Side-chain replacements in a minibinder against the phosphatase PhoE

The binder covers a surface of the Clostridium broad specificity phosphatase PhoE where loops meet short helices, mixing acidic side chains with small nonpolar patches. The starting design has 65 residues and rests there through its third and fourth helices and its C-terminal tail. Nothing here has been tested at the bench: all structures and effects on binding are computed.

Target sequence: MSNITTVLLIRHADIDIPDGVVDENSISLNSSGEKRAQDLVNIVEKAPISAVYTSNIHRSIQTAQPIFDRLHSSIEHKKIDSPEKIAEDILSNYKGQNVLVIHHSNTVPEIIQILSNKIVEISGFDDFYIVNIYTSDNNENKYTNVVHLKYGD

Starting binder sequence: SRLFEEYKEALRNATEAEAVALIEGYKRLTGSEPALMKLLREAYKESNEKVAFRRAMRKLGIILP

Predicted structure:
């Protein structure tokens, strides 16, 4: 029996990135980011997802909020900072299912590299990655592909 | 500052191990998480070794915007 685990990965939506010394953990999405988080729902509703992974940082959680406000389903919200722990949790709990990861400019590439052995970059707030993980019936053969799209405006 | 600019330059071509040491050192010298985050935002953008840099940050539990 073959399974396809599909992992959708994005950076949190738009913020005004400070150029000075500030406490970054409290920064909220700007108006473009709020719109992008709303646009995300339109994309995600077409792929029935079982879980949304965020970090514990406000901007990540805020990006996920419209999904929970608008889709009203049994979608789990898991707050995990570690790329390794996210990858382990996905493969342990959501094999054969679809999940969304909303993380950060340095951690999204790390999660993708752990899942796929592919090296990617985050260049903006509009990068949308899809990692498909194909597991053979004997669980000994794994194939992955990585699709890079843009979303929103 | 001279410290900021020297660490940013050292991080440009750093290996994973060098980046870990540089990040820990800068944090110790400044005693300021916000100052470290400013360095890392700028140094990562300018890095020629982004894979190694990300691995160093992953080891240290550092999350950028």
């Amino acid at each position: 029996m073959s399974n396809i685990t599909t992992v959708l990965l994005i950076r949190h939506a738009d913020i005004d990135i400070p150029d000075g010394v500030v406490d970054e953990n409290s920064i909220s999405l700007n108006s473009s980011g709020e719109k992008r988080a709303q646009d995300l729902v339109n994309i995600v509703e077409k792929a029935p997802i079982s879980a949304v992974y965020t970090s514990n940082i406000h901007r990540s959680i805020q990006t996920a909020q419209p999904i929970f406000d608008r889709l009203h389903s049994s979608i789990e919200h898991k707050k995990i900072d570690s790329p390794e722990k996210i990858a382990e949790d996905i493969l342990s709990n959501y094999k054969g299912q679809n999940v969304l990861v909303i993380h950060h400019s340095n951690t999204v590439p790390e999660i993708i590299q752990i899942l796929s052995n592919k090296i990617v970059e985050i260049s903006g707030f509009d990068d949308f990655y899809i990692v498909n993980i194909y597991t053979s019936d004997n669980n000994e053969n794994k194939y992955t592909n990585v699709v890079h799209l843009k979303y929103g405006d | 500052s001279r410290l900021f600019e020297e660490y940013k330059e050292a991080l440009r071509n750093a290996t994973e191990a060098e980046a870990v040491a540089l990040i820990e050192g800068y944090k110790r010298l400044t005693g300021s998480e916000p100052a470290l985050m400013k360095l890392l935002r700028e140094a990562y953008k300018e890095s020629n070794e982004k894979v190694a840099f990300r691995r160093a940050m992953r080891k240290l539990g550092i999350i950028l915007p």

Replacements are always in the binder. Each mutant is built from and compared with the current lead, initially the starting design.

E42Q+R58L+L64N comes out far behind in the prediction. In the starting design, binder Glu42 only grazes target Asp19, Arg58 forms salt bridges with target Glu84 and Glu110, and the Leu64 backbone hydrogen-bonds to target His104 and Asn106. The mutant has no reliable pose. Losing the salt bridges is a plausible cause, but the replacements cannot be separated.

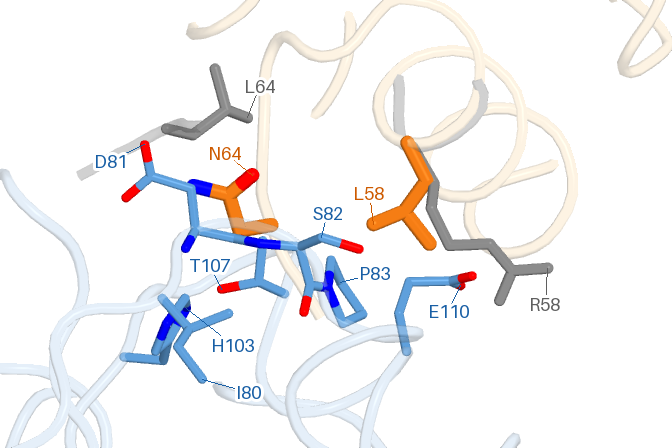
R58L and L64N overlaid on the lead's pose near target Asp81, Pro83 and Glu110, with old side chains gray, new ones orange and target residues blue. Dashes in these pictures mark polar contacts in a single prediction; only those that persist from model to model count as bonds in the text.

R58F also falls far behind. Besides its salt bridges, Arg58 of the fourth helix lies against target Pro83 and Ile114. Phenylalanine offers nonpolar bulk without charge, and its placement is uncertain, suggesting that packing cannot substitute for pairing with the glutamates.

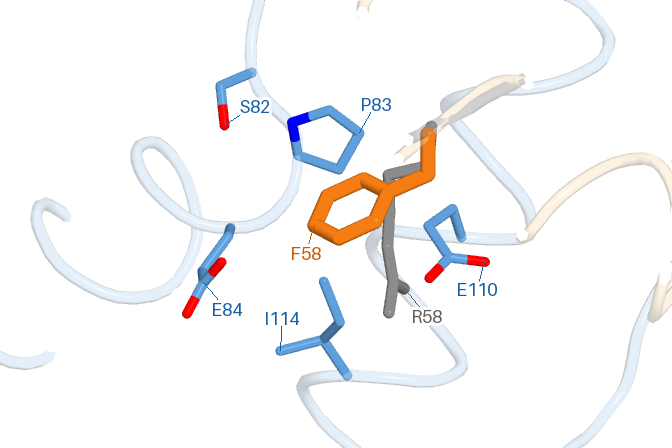
R58F with target Pro83, Glu84, Glu110 and Ile114.

The prediction puts E42D+R54Q+P65F far behind. Binder Arg54 ordinarily bridges target Glu110 and Glu121, while the terminal Pro65 makes backbone hydrogen bonds to target Arg11 and Ser105. The mutant neutralizes one site, enlarges the other and shortens the peripheral Glu42. No convincing complex emerges to show which matters most.

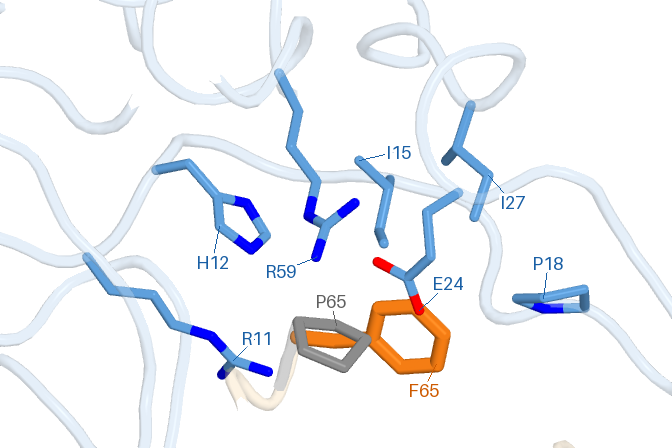
P65F with target Arg11, His12, Ile15 and Arg59.

R54N comes out far behind on its own. Arginine reaches across target Asn106 and Pro109 to its glutamate partners. Asparagine is short and neutral, so lost reach and charge probably explain why the binder finds no dependable position.

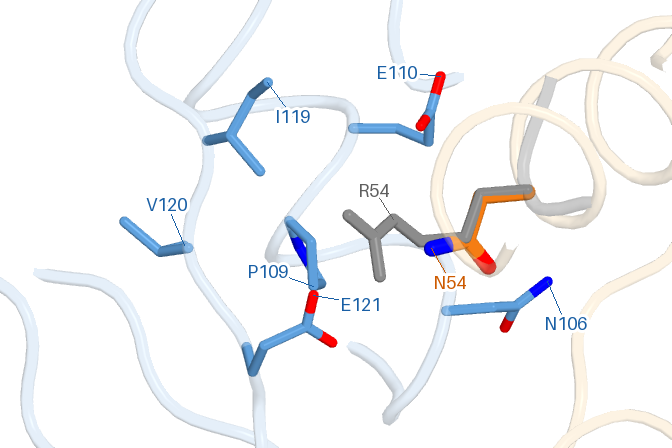
R54N overlaid on the lead's pose near target Pro109, Glu110 and Glu121.

P34K+R54N+P65E likewise trails by a wide margin. It alters the third-helix proline that touches target Val22, along with the terminal proline, and its pose is unresolved. Since R54N alone is enough for such a loss, little can be learned about either proline.

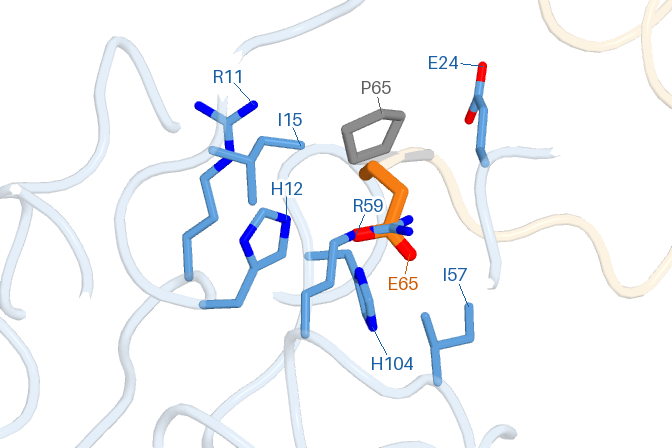
P65E overlaid on the lead's pose near target Arg11, His12 and Arg59.

With M57V, the design drops far behind. Binder Met57 rests against target Asn106, and the valine mutant cannot be placed with confidence. Valine is shorter and branches next to the backbone, so it may miss that contact or unsettle the fourth helix.

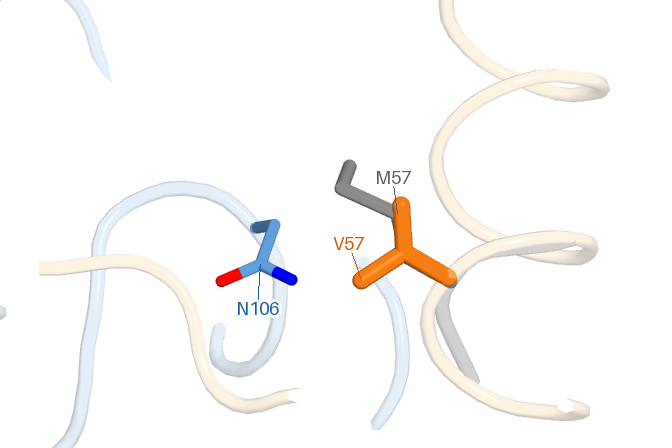
M57V overlaid on the lead's pose beside target Asn106.

M57L comes out ahead in the prediction and becomes the current lead. Leucine keeps the packing on target Asn106, and binder Pro65 gains a backbone hydrogen bond to target His12. Leucine suits helices better than valine and is less flexible than methionine, which may help seat the nearby tail.

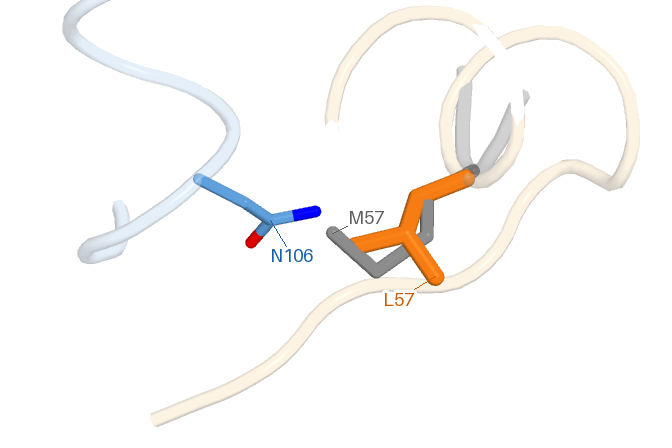
M57L beside target Asn106.

F4V lands far behind. Phe4, in the binder's first helix, has no lasting contact with the target, yet the mutant lacks a trustworthy pose. The contacts do not explain this, though the large ring may support the binder's own fold.

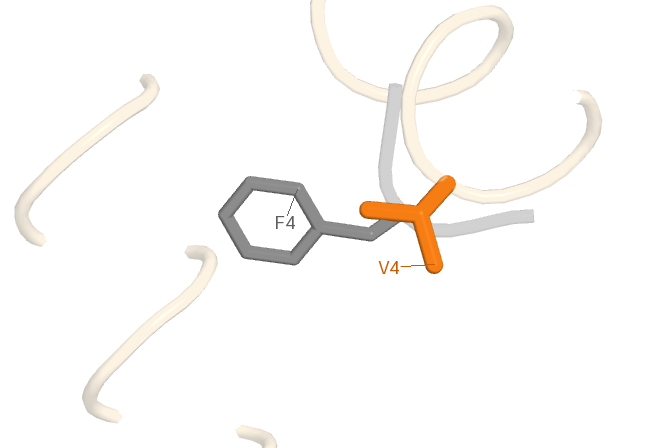
F4V overlaid on the lead's pose, with no target residue close enough to draw.

For R54H, the prediction is again far behind the current lead. The arginine's salt bridges to target Glu110 and Glu121 give way to an uncertain complex. Histidine is shorter and mostly uncharged at neutral pH, so it probably shares the shortcomings of asparagine.

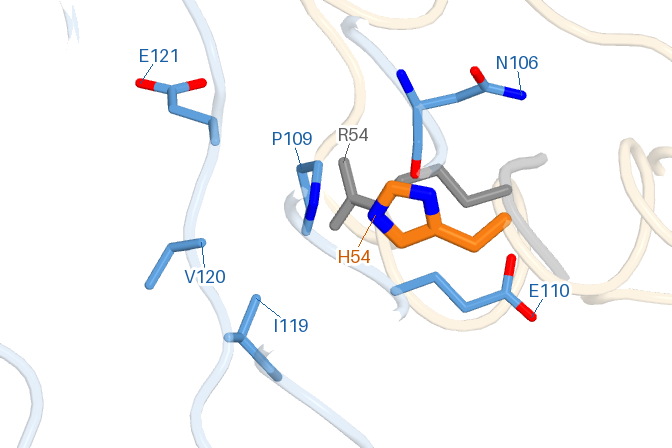
R54H with target Asn106, Glu110 and Glu121.

M37E finishes far behind as well. In the current lead, Met37 of the third helix just brushes target Glu24. A glutamate would put like charges close together, a possible reason why no clear binding position is found.

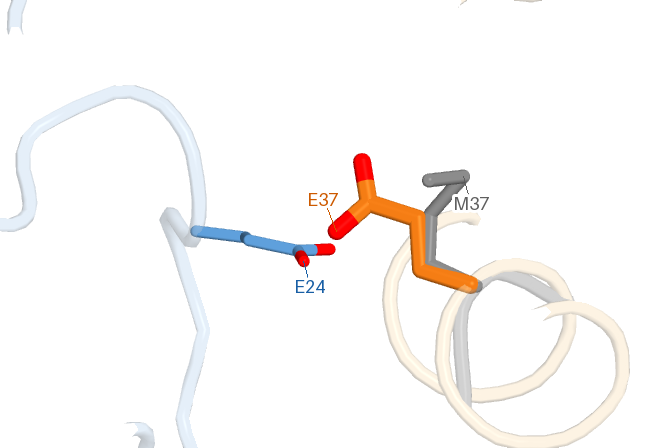
M37E overlaid on the lead's pose beside target Glu24.

A10L+L29E+A35K comes out far ahead and is carried forward as the current lead, with Leu57 retained. These positions, in the first, second and third helices respectively, make no persistent target contact before or after, so the contacts leave the gain unexplained. Better internal packing or surface charge could contribute, but no single replacement can be credited.

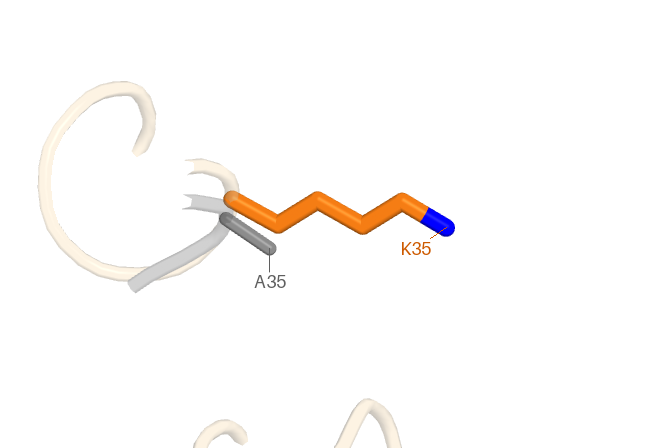
A35K, with no target residue close enough to draw.

V51L+R55N+L64Q falls far behind in the prediction. In the lead, binder Val51 sits on target Ile119, Arg55 skims target Glu110, and Leu64 packs against target Asn106. The mutant's pose is too uncertain to tell whether added bulk, lost charge or a more polar tail is responsible.

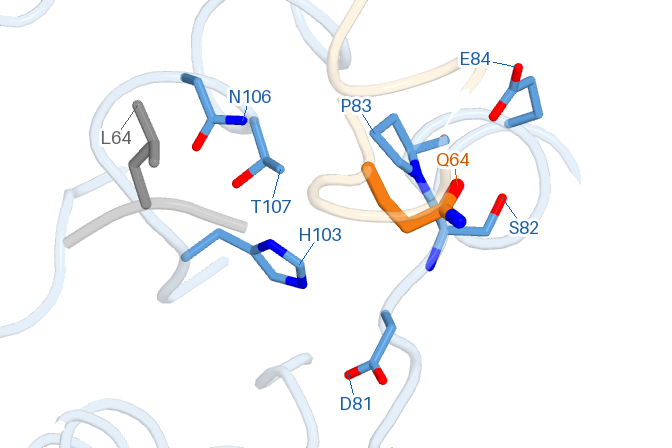
L64Q overlaid on the lead's pose near target Pro83, Asn106 and Thr107.

M37H+I63K+L64E also comes out far behind. Binder Ile63 normally nestles against target Ile57, Asp81 and His104. Charging both it and Leu64 could make the tail costly to bury, although the change beside target Glu24 may contribute too. No credible pose remains to inspect.

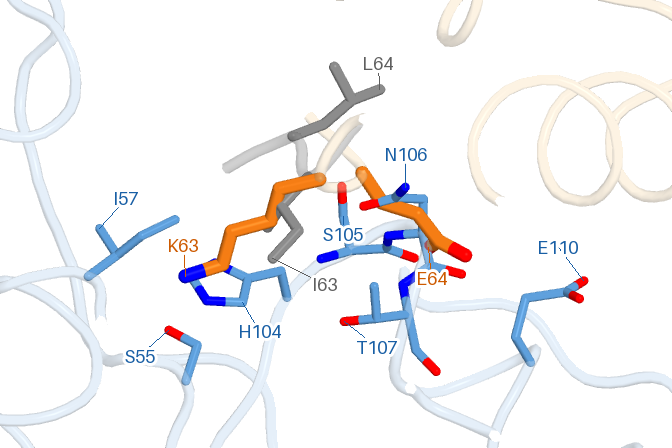
I63K and L64E overlaid on the lead's pose near target Ile57, His104 and Asn106.

The prediction leaves Y44A+R58H+L64F far behind. Ala44 loses the packing that binder Tyr44 makes on target Asn106. His58 hydrogen-bonds to target Glu84 but forms neither of the arginine's salt bridges, and Arg54 lets go of target Glu121. Phe64 preserves the leucine's contacts, so the other replacements are likelier causes, though this mutant does not isolate them.

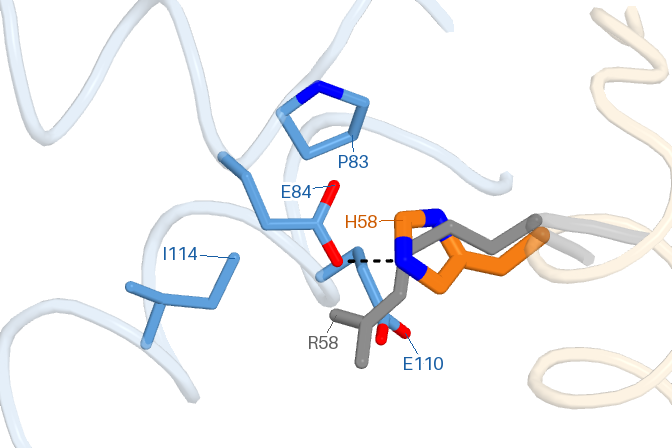
R58H with target Pro83, Glu84 and Glu110.

V51E comes out about level, and the current lead stays. Glutamate packs on target Ile119 as valine does, presumably through its methylene groups. Elsewhere, the third helix gains contacts with target Gly20 and Val21, while binder Pro34 leaves target Val22 and Pro65 leaves target Ile15. Position 51 seems able to accommodate a charge.

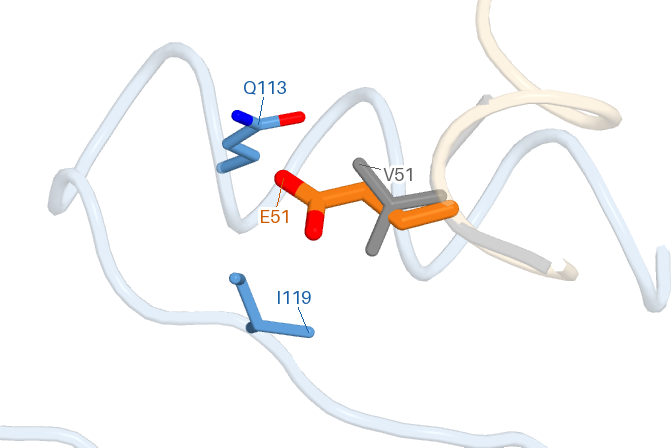
V51E with target Gln113 and Ile119.

R41M+R54H+R55H ends up far behind. Met41 still touches target Ile17 but lacks the arginine's salt bridge to target Glu24. His54 packs on target Pro109 and Glu110 without salt bridges, and His55 has no regular contact. The pattern suggests lost charge pairing, but R54H is already damaging alone, so the cost of the other replacements is unknown.

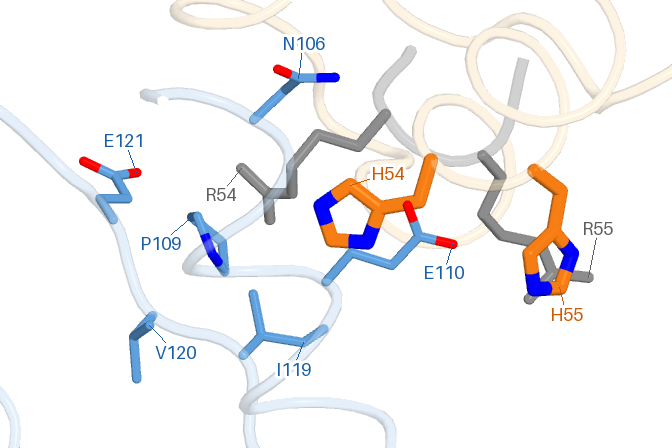
R54H and R55H with target Pro109, Glu110 and Glu121.

R54L+R55K+L64V comes out far behind in the prediction. Leu54 keeps the packing on target Asn106 and Pro109 but cannot form salt bridges, and Lys55 loses the light contact with target Glu110. Val64 trades a backbone hydrogen bond to target His104 for one to Ser105, and binder Arg41 parts from target Glu24. The loss fits the other Arg54 mutants, although the accompanying replacements may add to it.

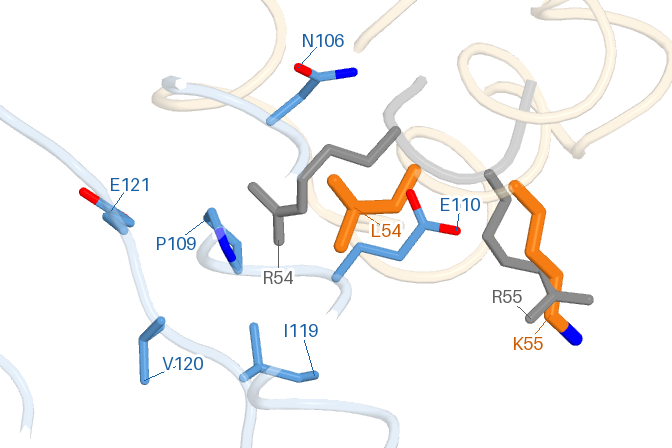
R54L and R55K with target Asn106, Pro109, Glu110 and Glu121.

The best design overall is A10L+L29E+A35K+M57L, which comes out far ahead of the start in the prediction and has a confidently modelled interface.

Final binder sequence: SRLFEEYKELLRNATEAEAVALIEGYKRETGSEPKLMKLLREAYKESNEKVAFRRALRKLGIILP

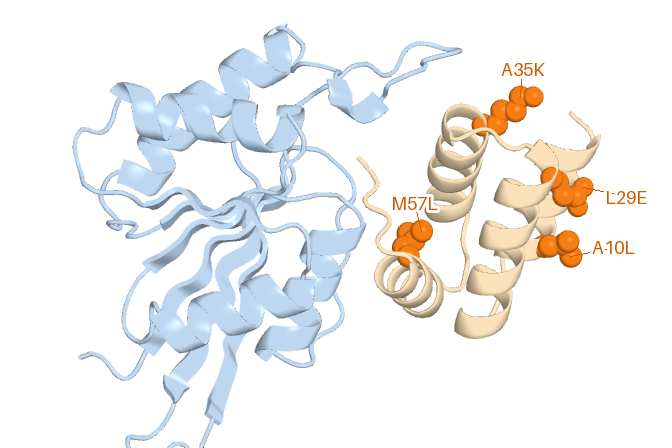
The final complex, with the target pale blue, the binder pale orange and side chains that differ from the start as orange spheres.

Against this surface, the predictions favor long, positively charged side chains on the fourth helix: Arg54 for target Glu110 and Glu121, and Arg58 for target Glu84 and Glu110. Single replacements support both. Binder Arg41 pairs similarly with target Glu24, though it is never changed alone. At position 57, leucine is preferred against target Asn106, which binder Tyr44 also covers, while position 51 accepts valine or glutamate over target Ile119.

The favored tail keeps nonpolar Ile63 and Leu64 and ends in Pro65, with backbone hydrogen bonds from residues 62, 64 and 65 reaching target Arg11, His12, His104, Ser105 and Asn106. Its side-chain preferences are tentative because they rest on combined replacements. Away from the interface, the predictions favor keeping Phe4 and taking Leu10, Glu29 and Lys35 as a set. They argue against neutral residues at 54 or 58, valine at 57, glutamate at 37 and, less certainly, polar or charged side chains at 63 and 64.